# Tuning a minibinder against a THUMP domain

The target is the THUMP domain of ribosomal RNA large subunit methyltransferase K/L from Dichelobacter nodosus: TFYRLCLWSRTASRVLLVLAHENVDSAEAIYEVARNIAWEDHIAPDDTFAVRFNGLGCGIRNTQFGALKIKDAVVDRLRDIVKRRPDVDAKTPDILLDAHLHKNELTLALDL

The starting design is a 63-residue minibinder: MYLLIYFIDEKGREYVIVRDLKTGKSAIFYKEKNSSEWKFLSGDKYNAEKFLRLVENAYDLLQ

Modelled complex:
């Protein structure tokens, strides 16, 4: 039935890998959630990435600031763990990180 | 860590399949075209409430 539902739909589909779904109360908490994810398991040294951030609150007054906090956390983690600086490509990233903040709940996912 | 698969059938009914990659447990939820309510279709009933909350919170990412 599972296979048949996917096959018969023939419609557009999205596949998300949700890496974190947590309550946060500040921009610093958002950074720490993202900082604790093992990005080295998901982003290869040659990969580029981008962050798409939607939602406001918890000290995030514009989405560019939210995206920056997550980007910084990813870069900081990878530099500490694999001693490399990942490249950011906003136009055609190899890895798209999708973040949503609603009512103090942060969901952070890879768009596959 | 959760894998979410979203698709829409030809009548506009929406589906999300949730799989907990650590435990292998999964469930399927659906929402009628004119409804805001996700409903359980099949899968692991014990974890269904947790999976439903994840579907509801992730829906904005899926649109």
């Amino acid at each position: 039935t599972f296979y048949r539902l996917c096959l018969w739909s023939r419609t557009a589909s999205r596949v998300l890998l949700v890496l974190a779904h947590e309550n946060v109360d500040s921009a610093e908490a958002i950074y720490e959630v993202a900082r604790n994810i093992a990005w080295e398991d998901h982003i290869a040294p040659d990969d580029t990435f981008a962050v798409r951030f939607n939602g406001l609150g918890c000290g995030i007054r514009n989405t560019q600031f939210g995206a920056l906090k997550i980007k910084d956390a990813v870069v900081d983690r990878l530099r500490d763990i694999v001693k490399r600086r990942p490249d950011v490509d906003a136009k055609t990233p190899d890895i798209l990180l999708d973040a949503h903040l609603h009512k103090n709940e942060l969901t952070l996912a890879l768009d596959l | 860590m959760y894998l979410l698969i979203y698709f829409i059938d030809e009548k506009g009914r929406e589906y999300v399949i949730v799989r907990d990659l650590k435990t292998g447990k999964s469930a399927i939820f659906y929402k009628e075209k004119n409804s805001s309510e996700w409903k359980f279709l099949s899968g692991d009933k014990y974890n269904a409430e947790k999976f439903l909350r994840l579907v509801e919170n992730a829906y904005d990412l899926l649109q």

The binder's first strand pairs with the target strand running from Arg14 to Val18, while its helix lies across target Leu16, His21, Asp98, His100 and Glu105. All structures and binding outcomes here are computed, not measured.

Each candidate mutates the incumbent, the best design so far, and is compared with it. Residues belong to the binder unless marked as the target's.

## 1. Position 60

Does histidine in place of Asp60 bring about stronger binding than the starting design's?

Prediction: No, modelled binding is about the same, and the starting design stays.

On the helix, Asp60 rests against target His100 and hydrogen-bonds to it. Histidine keeps the contact without the bond, suggesting that this bond contributes little.

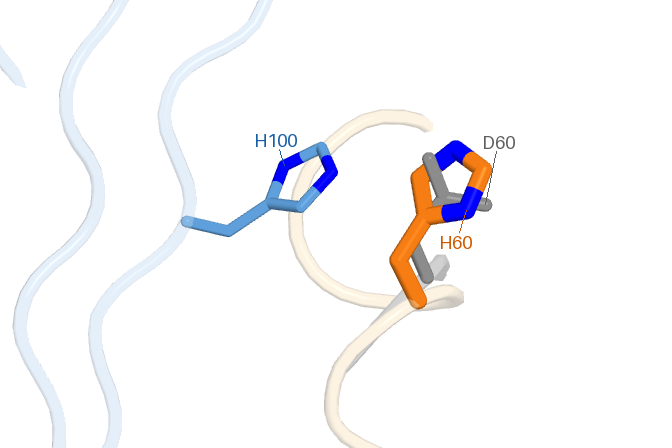
Histidine in place of Asp60 beside target His100, with the old side chain gray, the new one orange and the target's residues blue. Only one of the repeated predictions is pictured each time, with dashes for its possible hydrogen bonds; the description keeps to bonds found in a majority of the models.

## 2. Positions 2 and 57

Do proline in place of Tyr2 and arginine in place of Asn57 improve complementarity with the target?

Prediction: No, computed binding worsens greatly, and both are dropped.

On the helix, Arg57 turns a hydrogen bond with target Glu105 into a salt bridge. Pro2 retains a backbone bond to target Val18, so the contacts do not explain so large a loss. Proline lacks an amide hydrogen and may strain the strand, but neither mutation is tested alone.

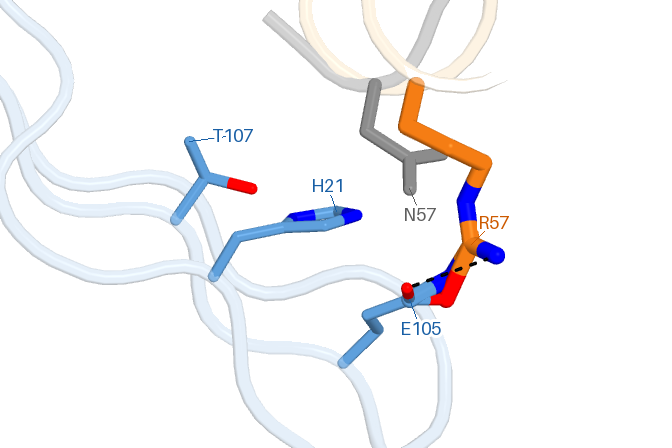
Arginine in place of Asn57, with target His21, Glu105 and Thr107.

## 3. Positions 6 and 61

Is phenylalanine in place of Tyr6, with isoleucine in place of Leu61, an improvement or a regression?

Prediction: An improvement in modelled binding, making this the incumbent.

Phe6 gives up tyrosine's packing against target Arg14 but extends the backbone pairing to target Ser13. Ile61 stays against target Asp98 and His100, trading target Leu16 and a backbone bond to target Arg14 for contact with target Thr107. Either longer strand pairing or a reseated helix could be responsible.

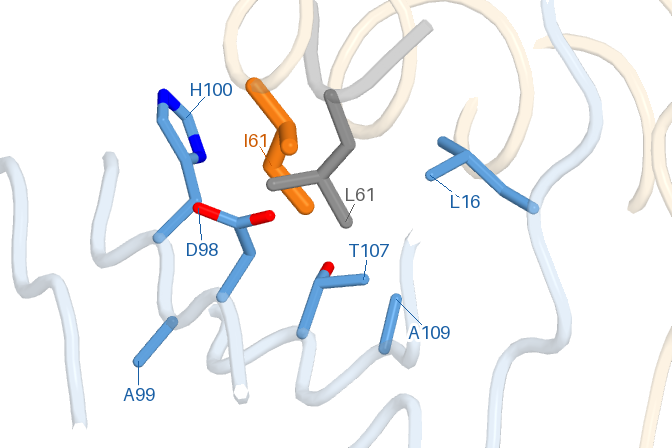
Isoleucine in place of Leu61, with target Leu16, Asp98, His100 and Thr107.

## 4. Positions 4 and 61

Which binds more strongly, the incumbent or a candidate with phenylalanine in place of Leu4 and histidine in place of Ile61?

Prediction: The incumbent is expected to bind more strongly.

Phe4 adds packing from the strand onto target Leu16 and Val18. His61 hydrogen-bonds to target Asp98 but leaves target Thr107, and Leu54 and Asp60 also lose contacts. The bulkier ring at 4 or the more polar residue at 61 may unsettle the helix.

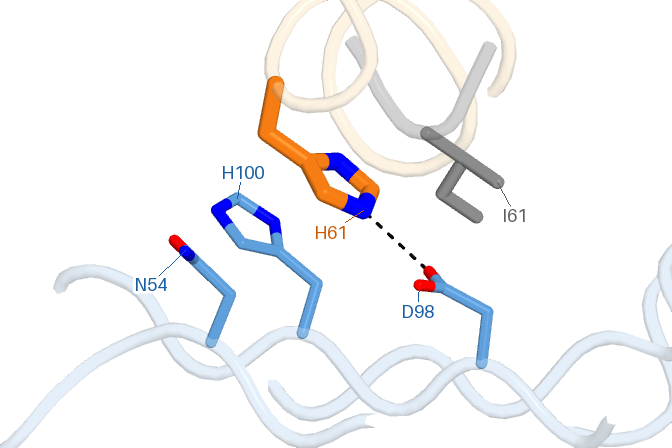
Histidine in place of Ile61 near target Asn54, Asp98 and His100, with the old binder laid onto the new pose.

## 5. Positions 42, 60 and 62

Do glutamate in place of Ser42, glutamate in place of Asp60 and valine in place of Leu62 strengthen binding?

Prediction: Yes, computed binding is stronger, and all three carry forward.

On the fourth strand, Glu42 reaches and hydrogen-bonds to target Thr1, where the shorter serine has no lasting contact. Glu60 touches target His100 without aspartate's hydrogen bond. Val62 keeps leucine's contacts with target Arg14 and Leu16 and adds a backbone bond to that arginine. The credit cannot be divided here.

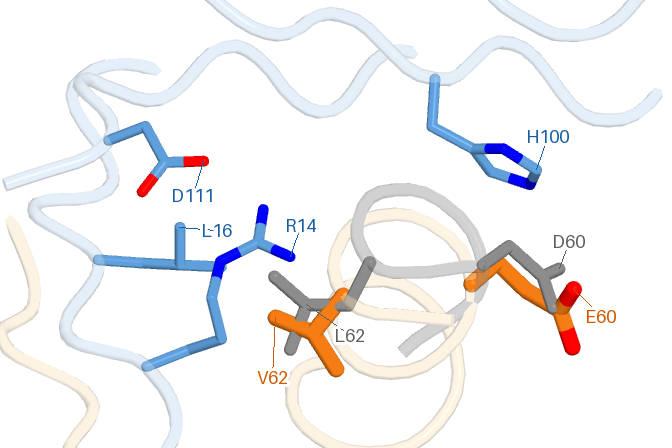
Valine in place of Leu62 and glutamate in place of Asp60, with target Arg14, Leu16 and His100.

## 6. Position 6

Does serine in place of Phe6 improve the fit to the target?

Prediction: No, modelled binding is far worse.

Ser6 preserves the pairing with target Ser13 and Arg14, yet Leu54, Glu60 and Ile61 all lose target contacts. Phe6 shows no steady packing against the target, so its ring may instead help position the binder's own helix.

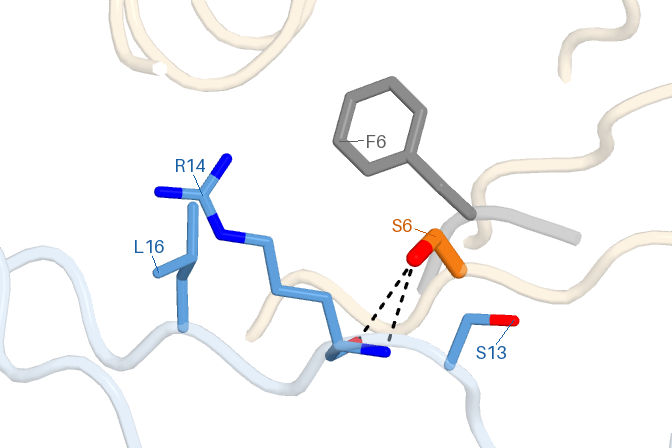
Serine in place of Phe6, with target Ser13, Arg14 and Leu16.

## 7. Position 47

Is aspartate in place of Asn47 an improvement or a regression?

Prediction: Neither; expected binding is on par, and Asn47 stays.

Neither side chain makes lasting contact with the target from this helix position, which probably explains why the added charge matters little.

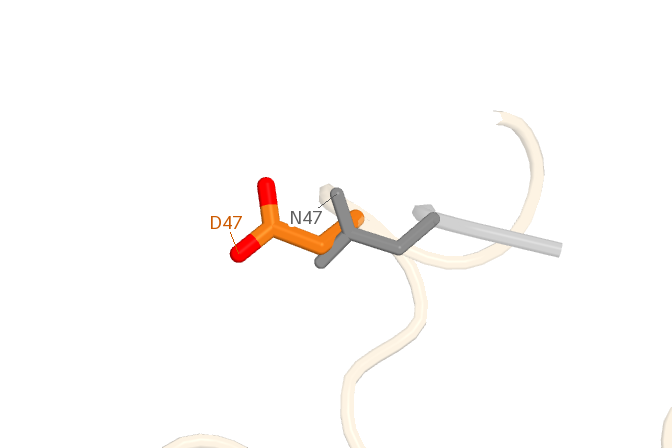
Aspartate in place of Asn47, with no target residue close enough to draw.

## 8. Position 6

How does tyrosine in place of Phe6 rank against the incumbent?

Prediction: They look equivalent in computed binding, so Phe6 remains.

Tyrosine keeps both the aromatic ring and the pairing with target Ser13 and Arg14. Its hydroxyl appears tolerated, hinting that candidate 3 owes more to Ile61, although the surrounding sequence differs.

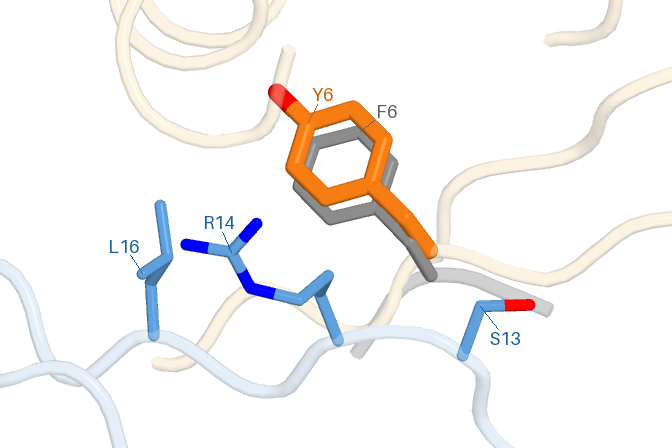
Tyrosine in place of Phe6, with target Ser13, Arg14 and Leu16.

## 9. Positions 57 and 58

Do serine in place of Asn57 and isoleucine in place of Ala58 bring about stronger binding?

Prediction: No, modelled binding weakens.

Asn57 lies against target His21 and hydrogen-bonds to target Glu105, whereas serine only grazes them. Ile58 gains contact with target Val18 and Thr107, but Ile61 loses target Leu16. Extra bulk beneath the helix, the lost bond, or both may account for the decline.

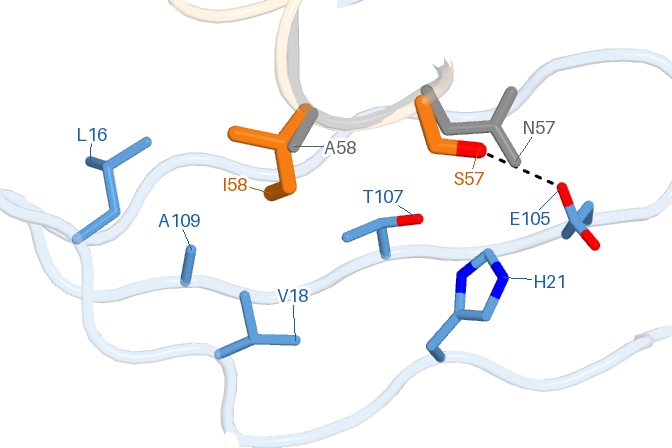
Serine in place of Asn57 and isoleucine in place of Ala58, with target Val18, His21, Glu105 and Thr107.

## 10. Position 6

Does asparagine in place of Phe6 make the interface more complementary?

Prediction: No, computed binding worsens sharply.

Asn6 maintains the strand pairing and hydrogen-bonds to target Ser13. However, Ile61 leaves target Leu16 and Val62 loses its backbone bond to target Arg14. As with serine, a small polar group seems unable to support the helix.

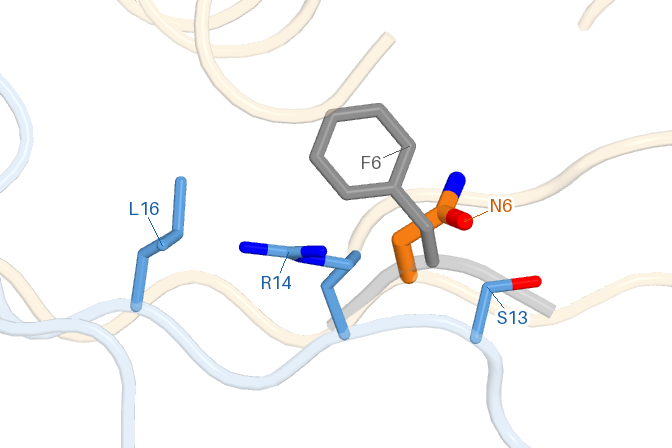
Asparagine in place of Phe6, with target Ser13, Arg14 and Leu16.

## 11. Position 6

For binding, is isoleucine in place of Phe6 an improvement or a regression?

Prediction: A regression is expected.

Ile6 pairs with target Arg14 but no longer with target Ser13, and Val62 again loses its backbone bond. Hydrophobicity alone appears insufficient, perhaps because a branched chain cannot fill the space of a flat ring.

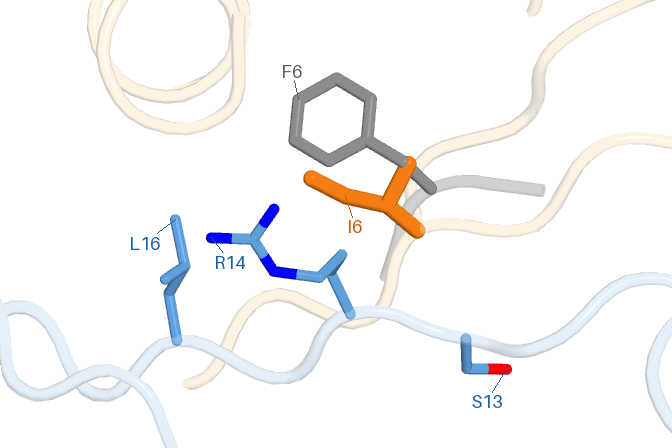
Isoleucine in place of Phe6, with target Ser13, Arg14 and Leu16.

## 12. Positions 6 and 7

With methionine in place of Phe6 and tyrosine in place of Phe7, does the candidate or the incumbent bind more strongly?

Prediction: The incumbent has the stronger modelled binding.

Met6 keeps the backbone pairing and leans on target Arg14. Tyr7 loses phenylalanine's packing against target Leu5 and Ala12, a nonpolar patch that may not suit a hydroxyl. Removing the ring at 6 could also be to blame.

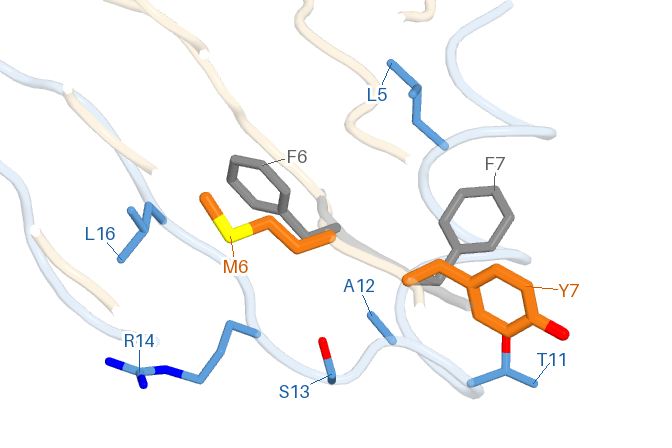
Methionine in place of Phe6 and tyrosine in place of Phe7, with target Leu5, Ala12, Ser13 and Arg14.

## 13. Positions 6, 57 and 62

Do tyrosine in place of Phe6, serine in place of Asn57 and leucine in place of Val62 strengthen binding?

Prediction: No, computed binding roughly matches the incumbent's, and none is kept.

Tyr6 rests on target Arg14 but lets go of target Ser13, and Leu62 retains valine's packing without its backbone bond. Ser57 finds a new hydrogen-bond partner in target Thr107. Serine is tolerated here, which casts some suspicion on Ile58 in candidate 9.

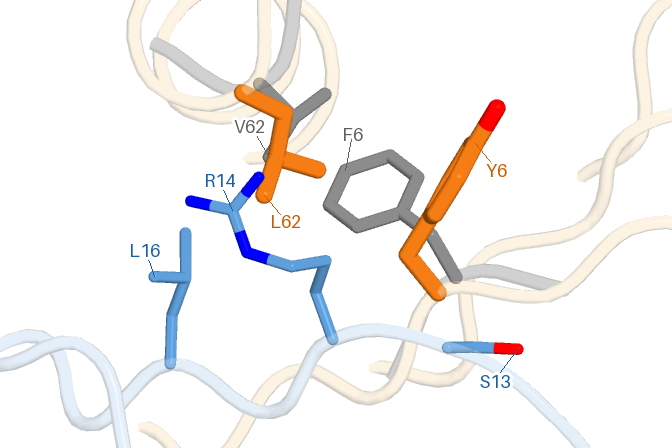
Tyrosine in place of Phe6 and leucine in place of Val62, with target Ser13, Arg14 and Leu16.

## 14. Position 3

Does serine in place of Leu3 improve complementarity?

Prediction: No, modelled binding worsens.

Leu3 only brushes target Val15 and Leu16, and serine still brushes the latter, so the contacts offer little explanation. Leucine may help stabilize the binder's pairing strand.

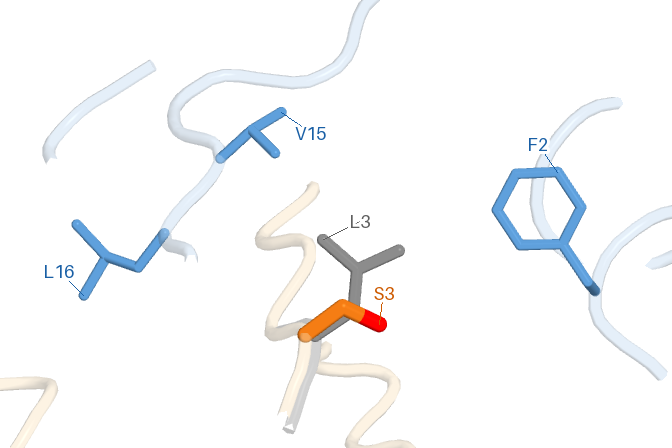
Serine in place of Leu3, with target Phe2, Val15 and Leu16.

## 15. Position 17

Is leucine in place of Ile17 a step forward or back?

Prediction: Neither; expected binding is comparable, and Ile17 stays.

From the second strand, Ile17 sits against target Phe2 and Leu5, while leucine merely skims the phenylalanine. This hydrophobic patch seems to tolerate looser packing at this position.

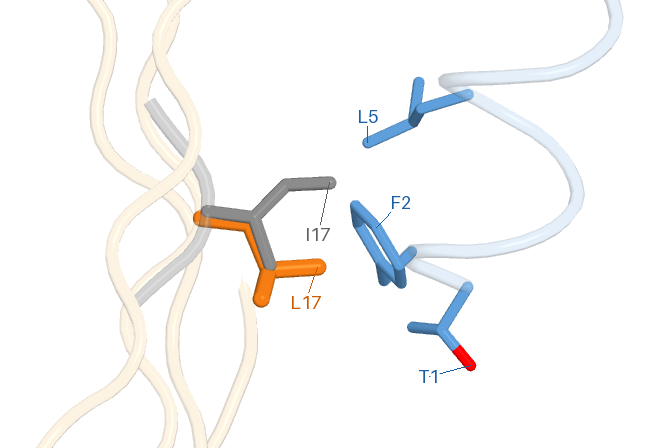
Leucine in place of Ile17, with target Thr1, Phe2 and Leu5.

## 16. Positions 57 and 60

Which binds more strongly, the incumbent or a candidate with histidine in place of both Asn57 and Glu60?

Prediction: Neither; their computed binding looks equivalent, and the incumbent stays.

His57 makes broader contact than asparagine, hydrogen-bonding to target Thr107 and the backbone of target Glu105. His60 touches target His100 as glutamate does. More contacts need not bring a gain, possibly because burying polar groups costs them their bonds to water.

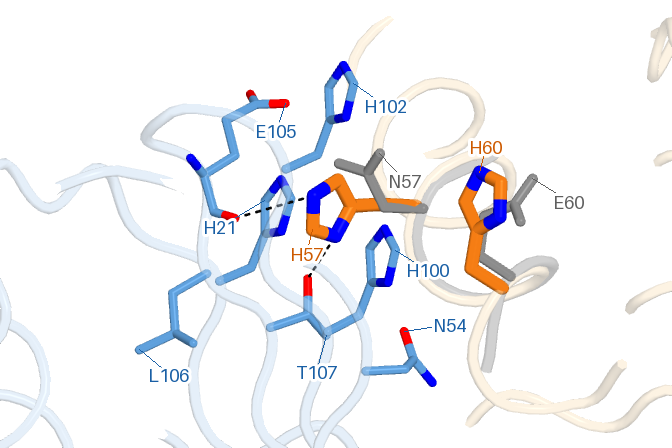
Histidine in place of Asn57 and Glu60, with target His21, His100, Glu105 and Thr107.

## 17. Position 2

Does isoleucine in place of Tyr2 bring about stronger binding?

Prediction: Yes, modelled binding is stronger, and this becomes the incumbent.

Ile2 keeps the backbone pairing with target Val18 but loses tyrosine's packing there, and Leu4 now meets that valine. Ile28 gains contact with target Phe2, and Asn57 hydrogen-bonds to target His21. Beta-branched residues favor strands, so isoleucine may help by settling the backbone and its neighbors.

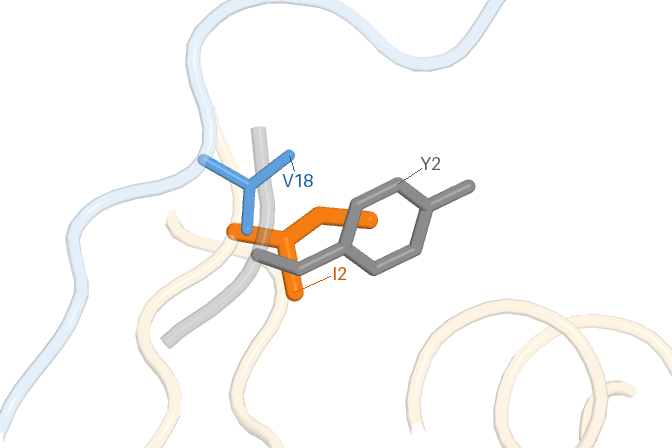
Isoleucine in place of Tyr2, beside target Val18.

## 18. Positions 6 and 62

Do tyrosine in place of Phe6 and leucine in place of Val62 improve the fit?

Prediction: No, computed binding worsens.

Tyr6 adds packing against target Ser13 and Arg14. Leu62 keeps its backbone bond to that arginine but stops packing against it, and Ile17 loses target Phe2. Tyrosine alone is neutral in candidate 8, which points toward leucine, but candidate 13 tolerates both, so context appears to matter.

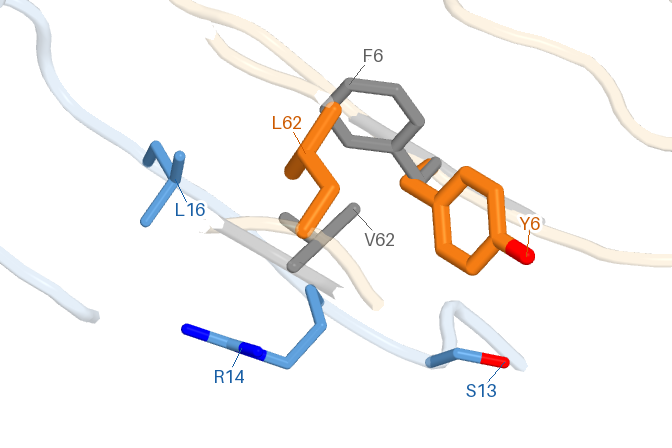
Tyrosine in place of Phe6 and leucine in place of Val62, with target Ser13, Arg14 and Leu16.

## 19. Positions 60 and 62

Is aspartate in place of Glu60, with leucine in place of Val62, an improvement or a regression?

Prediction: A regression in modelled binding.

Asp60 still touches target His100, and Leu62 still meets target Arg14 and Leu16. However, Ile61 and residue 62 lose their backbone bonds to target Arg14, and Phe6 loses a bond to target Ser13. Compact valine may seat the helix end better, though its effect is never isolated.

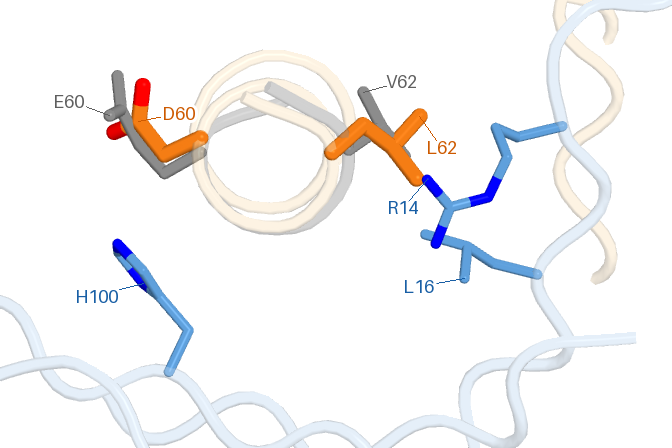
Leucine in place of Val62 and aspartate in place of Glu60, with target Arg14, Leu16 and His100.

## Which design emerges?

Candidate 17 is the best overall and is predicted to bind far better than the start, with a confidently modelled interface. It carries the mutations to Ile2, Phe6, Glu42, Glu60, Ile61 and Val62.

Its sequence is: MILLIFFIDEKGREYVIVRDLKTGKSAIFYKEKNSSEWKFLEGDKYNAEKFLRLVENAYEIVQ

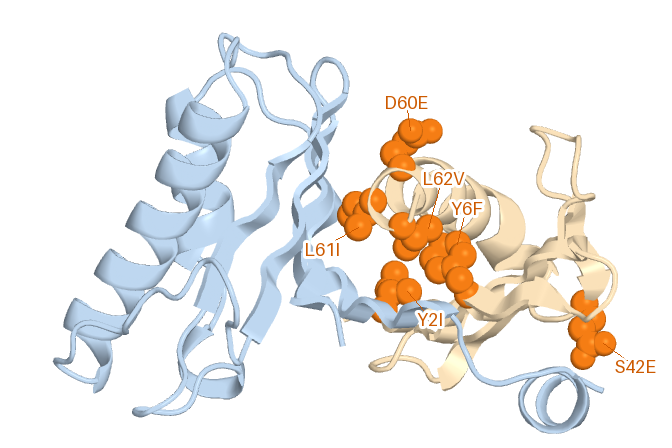
The final complex, with the target pale blue, the binder pale orange and side chains that differ from the start as orange spheres.

## What does this target want from a binder?

The predictions favor a strand that pairs with target Ser13 to Val18 through positions 2, 4 and 6. They prefer isoleucine at 2, leucine over serine at 3, and an aromatic ring at 6. Alongside, Phe7, Tyr15, Ile17 and Ile28 cover the hydrophobic patch at target Phe2 and Leu5, while Glu42 reaches target Thr1.

On the helix, the favored design places branched hydrophobic residues, Ile61 and Val62, over target Leu16, with their backbones bonded to target Arg14. Arg53 and Asn57 supply polar partners for target Glu105. Positions 47, 57 and 60 accept some other polar residues without a predicted gain.

The clearest thing to avoid is a small polar residue at 6, even when backbone pairing survives. Proline at 2, phenylalanine at 4, methionine at 6, tyrosine at 7, arginine at 57, isoleucine at 58 and histidine at 61 also warrant caution, though each lowers predicted binding only as part of a pair and is untested alone.